The target is a contact-dependent growth inhibition system immunity protein from Nocardiopsaceae.

Target sequence: METPEEKYKNLSYLFNCYLHQDWTIEGENLSEVFDSSQALQNLSGGIQREAETLLAEEYDNQFLDDIFFGQWGAGYEPEADGLDDWQHVLKEIVRYCDRYTEVE

Starting minibinder sequence: MERDEEKVKKLDKILDKAMEAINRRKLKYNDVYRKRIEFIKKDLSDESGDLGTVIVMIADLLSDYRDYAAPDDPYYRIFNELLQEALDIRDN

A model of the two together, with the target as the first chain:
């Protein structure tokens, strides 16, 4: 039986290590956090795939709250980027990961 | 394909030294960096993970923590030396 941390290893890293309870030391918003970390940029492909997979499950916001806040200790909240819910946060993550995976 | 076991052991030792130094210092955000070290150590032990990415995670951690100290502070030198050790492993 695979835990959310095992199944979504790269997303878990993003939230545990960057979007934690003191996350604003890492950046003012999601974009700045990504831009501040070469490690996140290197992991962007895995983060994007995991975010897309999680979106496809169509979990409600309470279930996502339990993962992000409860299991991964997120301090970041969707409102920090003017977003309505975790579904919108995941869509933004997918979009930002495009910036680091489209180099030709 | 097997990871370079010698590099893994050297990197784990760098993380141990970083943890020891963090534990001796009273910085407000020490818990953030302890948790990051623990996460990286778990990823370092994962035989399927990319060692190059792990080294980048370590370098980011070390340089970020180093910068809480002024350049003439002993903690700046400690973490800057650990950073150079990690980068040397990357390049060799």
């Amino acid at each position: 039986m695979e835990t959310p941390e095992e199944k979504y290893k790269n997303l878990s890293y993003l939230f545990n290590c960057y979007l934690h309870q003191d996350w604003t030391i890492e950046g003012e918003n999601l974009s700045e956090v990504f831009d501040s970390s070469q490690a996140l940029q290197n992991l962007s492909g895995g983060i994007q795939r995991e975010a897309e997979t999680l979106l496809a499950e169509e979990y409600d916001n309470q279930f996502l709250d339990d993962i992000f806040f409860g299991q991964w200790g997120a301090g970041y909240e969707p409102e920090a980027d003017g977003l309505d819910d975790w579904q919108h946060v995941l869509k933004e993550i997918v979009r930002y990961c495009d910036r680091y995976t489209e180099v030709e | 394909m097997e990871r370079d076991e010698e590099k893994v052991k050297k990197l784990d030792k760098i993380l141990d030294k970083a943890m020891e130094a963090i534990n001796r210092r009273k910085l407000k955000y020490n818990d953030v960096y302890r948790k990051r070290i623990e996460f990286i150590k778990k990823d370092l032990s994962d035989e399927s993970g990319d060692l190059g990415t792990v080294i980048v995670m370590i370098a980011d951690l070390l340089s970020d923590y180093r910068d809480y100290a002024a350049p003439d502070d002993p903690y700046y030198r400690i973490f800057n030396e650990l950073l150079q050790e990690a980068l040397d492993i990357r390049d060799n």

All structures and binding outcomes here come from a model, and none has been measured.

## Trial 1: F39→Y

F39→Y, in the binder's second helix, leaves predicted affinity about the same. The phenylalanine lies against target S12, Y13, N16 and C17. Tyrosine covers much the same patch and hydrogen bonds to S12, but the added hydroxyl brings no evident benefit. The starting sequence remains the working design.

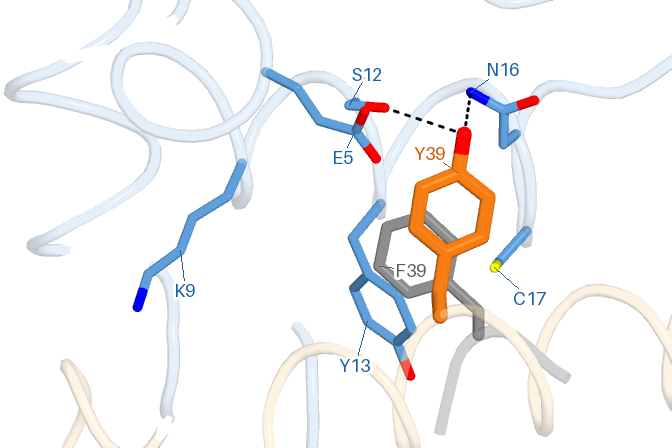
F39→Y beside target S12, Y13, N16 and C17, with the old side chain in gray, the new one in orange and target residues in blue. Each close-up shows one of several predicted models, with close polar atoms joined by dashes; the description keeps to bonds found in a majority of the models.

## Trial 2: D43→S

D43→S, also in helix 2, is predicted to diminish binding. The aspartate forms a salt bridge with target K9, which a neutral serine cannot do. The model cannot place the variant reliably, however, so it is unclear whether that loss is the cause. D43 stays.

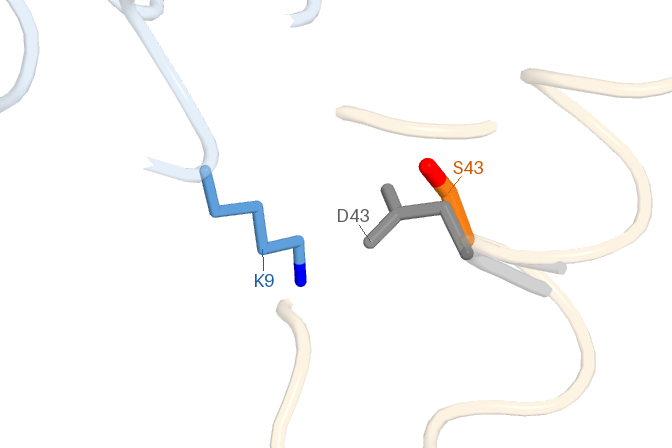
D43→S near target K9, with the variant overlaid on the earlier design's pose.

## Trial 3: D64→K

With D64→K in helix 3, predicted affinity is higher. The aspartate sits close to target E26, one negative charge beside another. Lysine removes that pairing and hydrogen bonds to the backbone of target S36, although binder D60 loses its hydrogen bond to target S37. Relief of charge repulsion is a plausible reason for the gain. K64 enters the working design.

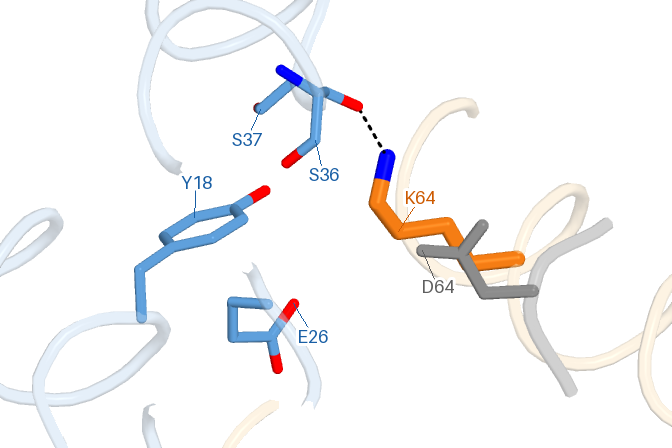
D64→K among target Y18, E26, S36 and S37.

## Trial 4: K10→Q, D43→A, D60→E

Together, K10→Q, D43→A and D60→E are predicted to boost binding. Position 10, in helix 1, stays off the interface. A43 gives up the salt bridge to target K9, so that pair is evidently not essential. In helix 3, the longer E60 keeps the aspartate's hydrogen bond to target Y18 and adds bonds to S37 and the backbone of A39.

Elsewhere, binder K35 now hydrogen bonds to target N16 and F39 reaches target E5, while V56 leaves target N42 and K64 leaves target S36. The glutamate's reach may help, but this trial does not isolate it. All three mutations are kept.

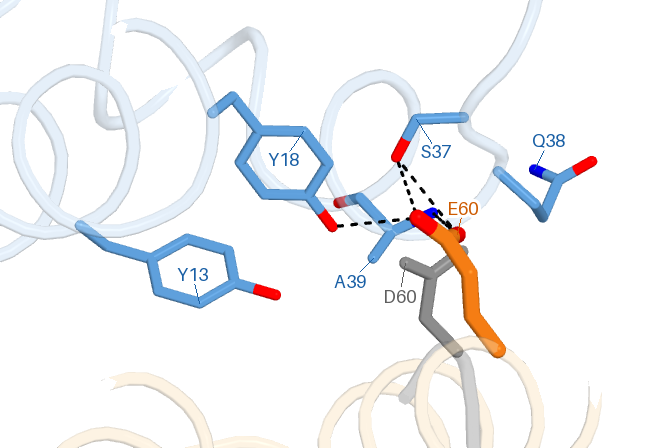
D60→E with target Y18, S37, Q38 and A39.

## Trial 5: A21→R, S45→A

The variant carrying A21→R in helix 1 and S45→A in helix 2 is less likely to bind, by the model. Neither position touches the target consistently, before or after, so the contacts do not explain the decline. Both mutations are dropped.

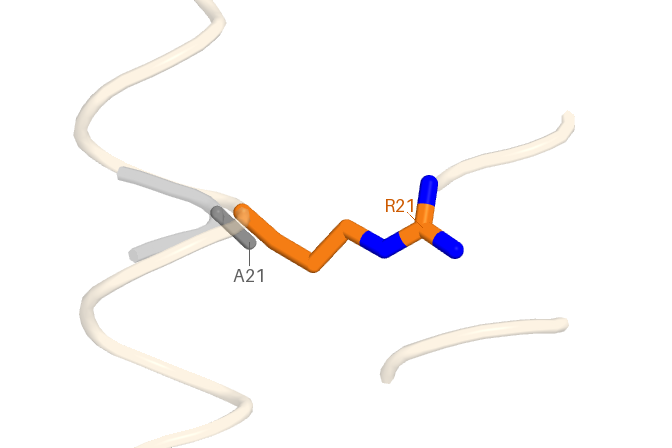
A21→R, with no target residue near enough to be drawn.

## Trial 6: K9→A, V32→L, R36→H

Combining K9→A, V32→L and R36→H gives higher predicted affinity. Binder position 9 lies away from the target, and L32, in helix 2, rests against target H20 as the valine does.

The main change in contacts is a turn further along that helix. R36 lies across target C17 and Y18, hydrogen bonds to the C17 backbone and forms a salt bridge with E26. Histidine loses both polar links but stays against C17 and Y18, and it now touches and hydrogen bonds to target Y13. A compact ring may suit this tyrosine-lined patch, though the credit cannot be divided among the mutations. All three are carried forward.

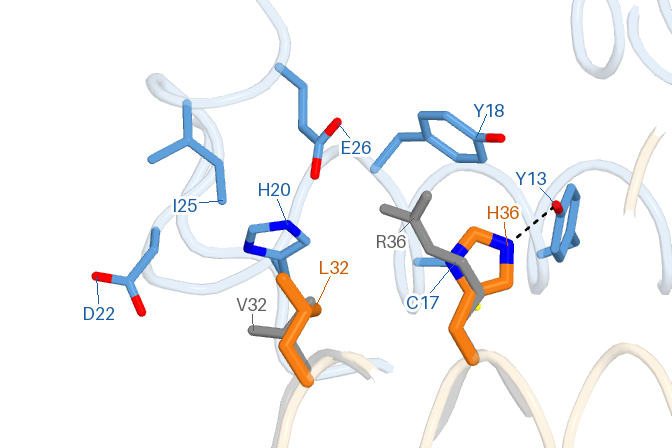
R36→H and V32→L near target Y13, C17, Y18, H20 and E26.

## Trial 7: F39→L, V56→I, E60→L

F39→L, V56→I and E60→L are predicted to diminish binding sharply. Leucine at 39 retains target Y13 and N16 but loses E5, S12 and C17. I56, in helix 3, meets target Q38 and A39 just as valine does. L60 only grazes the target, and its hydrocarbon side chain cannot replace the glutamate's hydrogen bonds to Y18, S37 and the Q38 backbone.

Binder H36 also loses target Y13 and Y18. Binder Y29 and T53 gain hydrogen bonds to target D22 and N42, respectively, but these apparently do not offset the losses on both helices. The working design is unchanged.

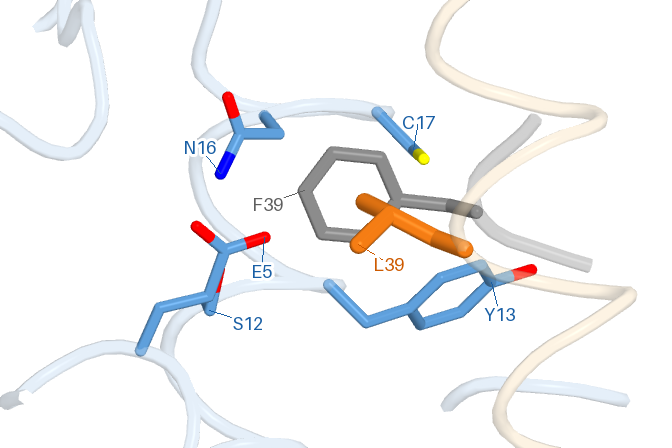
F39→L beside target E5, S12, Y13, N16 and C17.

## Trial 8: L32→V, M57→I

Predicted affinity is lower with L32→V and M57→I. Valine at 32 still touches target H20. In helix 3, the flexible M57 spans target Y13, A39 and L43, whereas the shorter, branched isoleucine misses L43. Binder F39 also slips off target S12. Poorer filling of this hydrophobic patch may be responsible, although the change at 32 could contribute. Neither is kept.

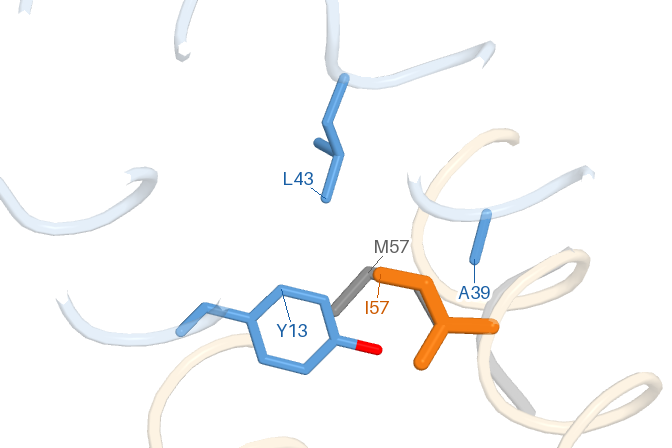
M57→I with target Y13, A39 and L43.

## Trial 9: Y29→P, A69→N

The loop mutations Y29→P and A69→N make the design less likely to bind, by the model. Y29, just before helix 2, lies against target D22 and I25, and proline holds on to neither. Position 69 is off the interface with either residue. Losing the broad tyrosine ring is the more apparent cause, though proline could also reshape the loop. Both are discarded.

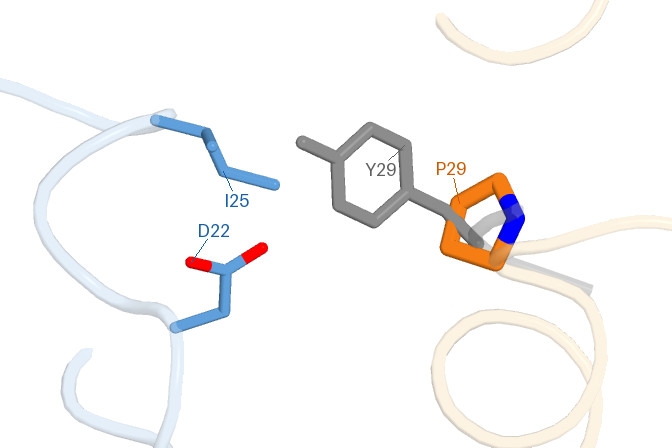
Y29→P next to target D22 and I25.

## Trial 10: K35→E

K35→E, in helix 2, is predicted to diminish binding greatly. The lysine rests against target N16 and hydrogen bonds to it. Glutamate makes no lasting contact, and the salt bridge between binder K42 and target E5 disappears too. The target is acidic overall, so the charge reversal may add repulsion to the loss of N16. K35 stays.

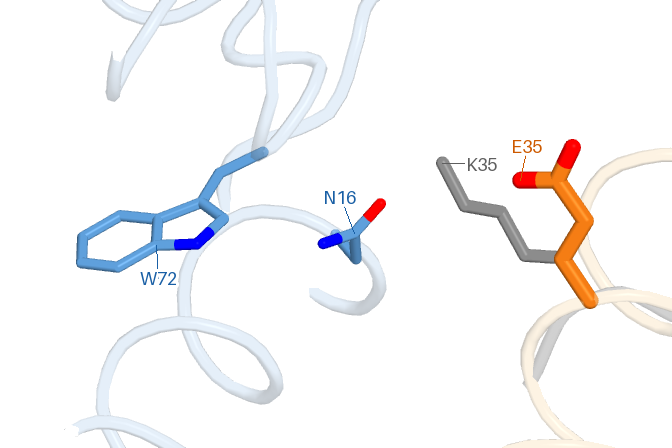
K35→E near target N16 and W72.

## Trial 11: E60→D

On its own, E60→D gives far lower predicted affinity. The local contacts hardly show why: aspartate still hydrogen bonds to target Y18, S37 and the Q38 backbone, and it also touches A39. Further away, binder H36 loses target Y13 and M57 loses target A39. One possible reading is that a side chain shorter by one methylene can make these bonds only by shifting the binder at a cost elsewhere. E60 is retained.

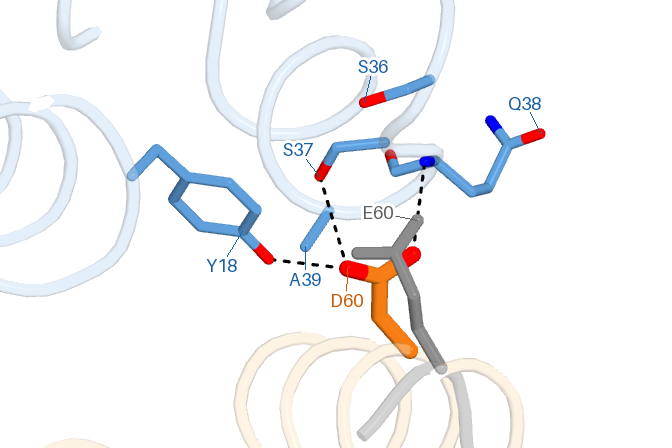
E60→D among target Y18, S37, Q38 and A39.

## Trial 12: E38→R, L61→M

E38→R with L61→M is predicted to boost binding. E38, in helix 2, has no regular partner, while arginine forms a salt bridge with target E5. Position 61, in helix 3, remains out of contact.

Binder K28 gains a salt bridge and Y29 a hydrogen bond, both to target D22, and L32 now reaches target C17. Binder H36 loses target Y13 and M57 loses target A39, as in trial 11, so those losses alone are unlikely to explain that earlier drop. Better charge matching probably helps here, though the arginine is not tested alone. Both mutations join the working design.

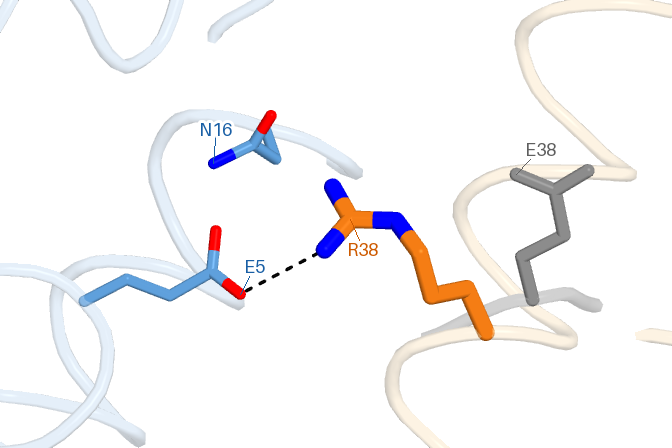
E38→R with target E5 and N16.

## Trial 13: K28→A, F39→L, V56→I

With K28→A, F39→L and V56→I, the design is less likely to bind, by the model. Alanine removes the loop's salt bridge to target D22. L39 again misses target S12 and C17, while I56 again keeps target Q38 and A39. Binder H36 trades its bond to the target C17 backbone for one to Y13, and T53 bonds to target N42.

The decline is milder than in trial 7. That fits a large cost for E60→L there, although the backgrounds differ. None of these mutations is kept.

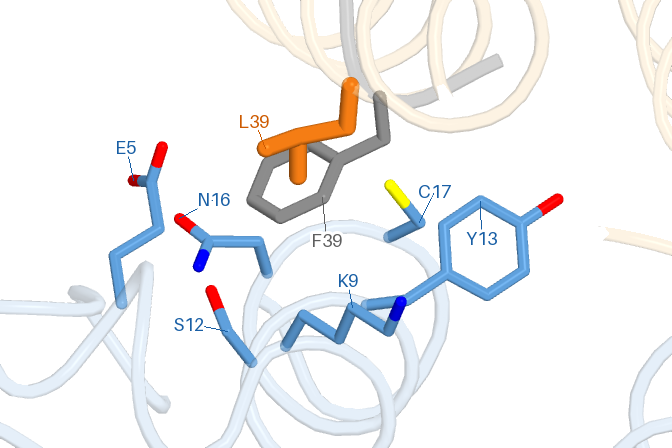
F39→L near target S12, Y13, N16 and C17.

## Trial 14: L32→I, K42→D, K64→R

L32→I, K42→D and K64→R leave predicted binding essentially unchanged. Isoleucine keeps target H20 but loses C17, and binder Y29 loses its hydrogen bond to target D22. D42 replaces a salt bridge to target E5 with a like-charge pairing. R64 preserves the salt bridge that K64 now makes with target E26, and adds hydrogen bonds to the side chain and backbone of S36. Gains and losses may cancel, or each may be small. The working design stands.

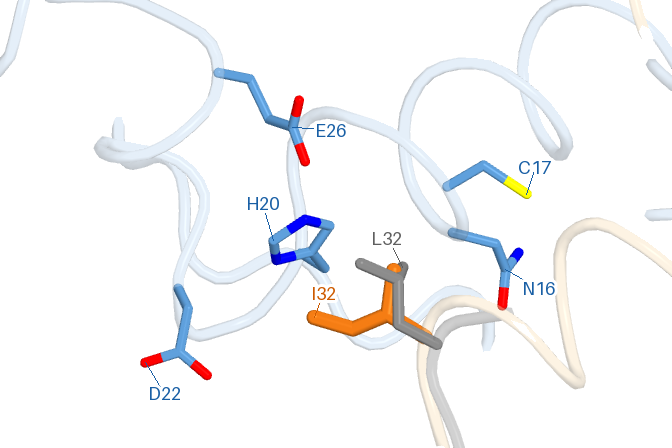
L32→I beside target C17 and H20.

## Trial 15: K42→R, E60→D, K64→Y

Predicted affinity is much lower with K42→R, E60→D and K64→Y. R42 maintains the salt bridge to target E5. D60 bonds to target Y18 and S37 but no longer to the Q38 backbone. Y64 hydrogen bonds to target S36 but, being neutral, gives up the salt bridge with E26.

Binder K28 and Y29 lose their polar links to target D22, and H36 switches its hydrogen bond from the target C17 backbone to Y13. Given trial 11, E60→D could account for much of the drop. All three are set aside.

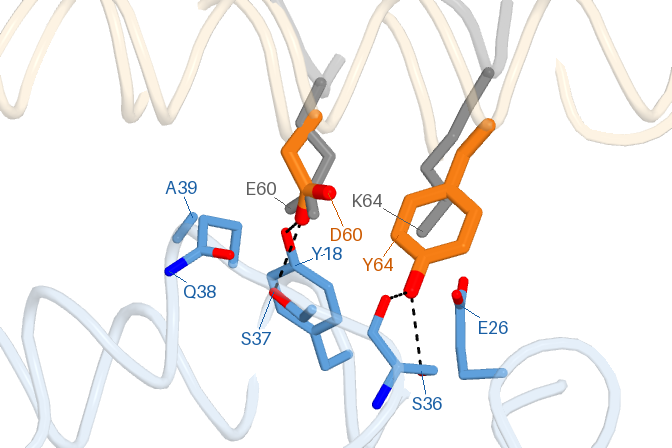
E60→D and K64→Y with target Y18, E26, S36, S37 and Q38.

## Trial 16: Y29→R, L32→V, H36→K

Y29→R, L32→V and H36→K together are predicted to diminish binding. R29 touches target I25 but, despite its positive charge, does not pair with D22, and binder K28 loses D22 as well. V32 falls short of target C17. K36 keeps its hold on C17 and gains a salt bridge to target E26, but leaves Y18, while binder E60 adds a bond to the target A39 backbone. Added positive charge seems a poor substitute for the fit of these side chains. The mutations are not adopted.

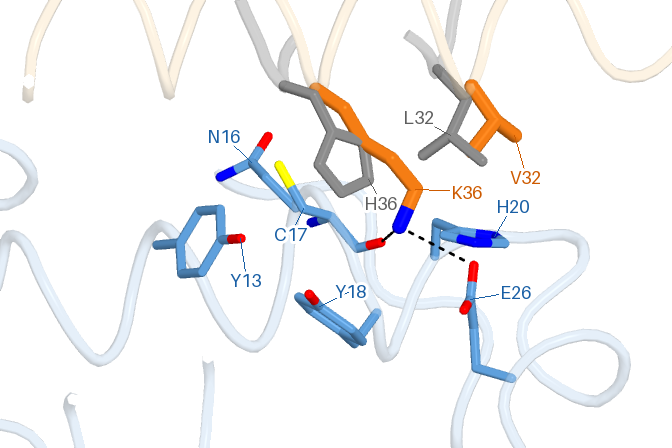
H36→K and L32→V near target C17, Y18, H20 and E26.

## Trial 17: L32→A, V56→Q, M57→W

The combination of L32→A, V56→Q and M57→W is far less likely to bind, by the model. A32 keeps only target H20. The polar Q56 leaves target Q38 and A39 for N42, and W57 retains target Y13 and L43 while extending to K9.

Binder K28 and Y29 lose their polar links to target D22, H36 swaps its bond to the target C17 backbone for one to Y13, and E60 leans against target A39. The bulky tryptophan may displace the binder, but the other mutations also remove close contacts. None is kept.

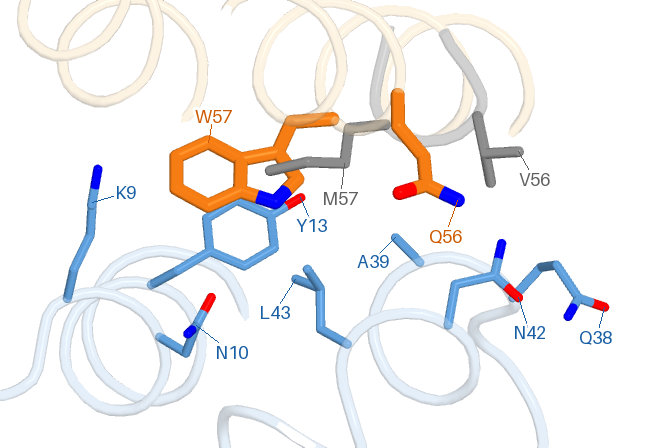
M57→W and V56→Q among target K9, Y13, Q38, A39, N42 and L43.

## The final design

The working design from trial 12 is the best overall, with far higher predicted affinity than the start and a confidently modelled interface. It carries K9→A, K10→Q, V32→L, R36→H, E38→R, D43→A, D60→E, L61→M and D64→K.

Final sequence: MERDEEKVAQLDKILDKAMEAINRRKLKYNDLYRKHIRFIKKALSDESGDLGTVIVMIAEMLSKYRDYAAPDDPYYRIFNELLQEALDIRDN

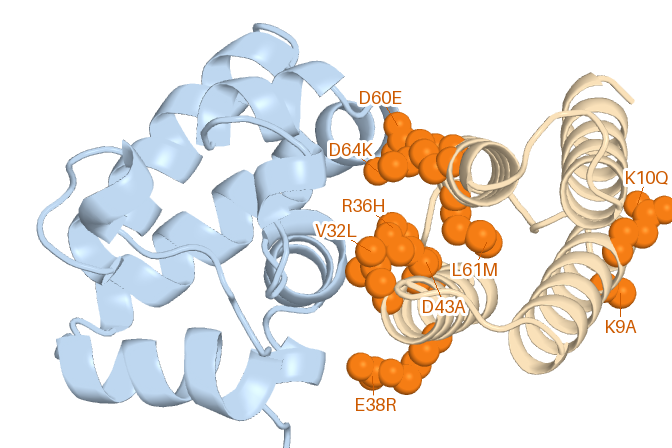
The final complex, with the target in pale blue, the binder in pale orange and side chains that differ from the start as orange spheres.

The predictions favor a binder that covers target Y13, C17 and Y18 with closely fitting side chains on helices 2 and 3. Position 39 suits an aromatic ring, either phenylalanine or tyrosine, flanked by H36 and by L32, which reaches target H20. M57 spans target Y13 and L43, with V56 against target Q38 and A39 and T53 against target N42 and L43. In the loop, Y29 covers target D22 and I25. Most of these preferences rest on combined mutations.

The clearest single-mutation evidence favors glutamate at 60 for the hydrogen bonds around target Y18, S37 and Q38, lysine at 35 beside target N16, and lysine over aspartate at 64 near target E26. Around the edge, the final model pairs binder K28 with target D22, R38 and K42 with target E5, and D46 with target K9.

The predictions argue against acids at 35 and 64 and against shortening E60. Less directly, they disfavor leucine at 39 or 60, replacing the ring at 29, and branched or very bulky residues at 57. An extra hydrogen bond or salt bridge does not reliably raise predicted affinity, especially when it comes at the expense of fit.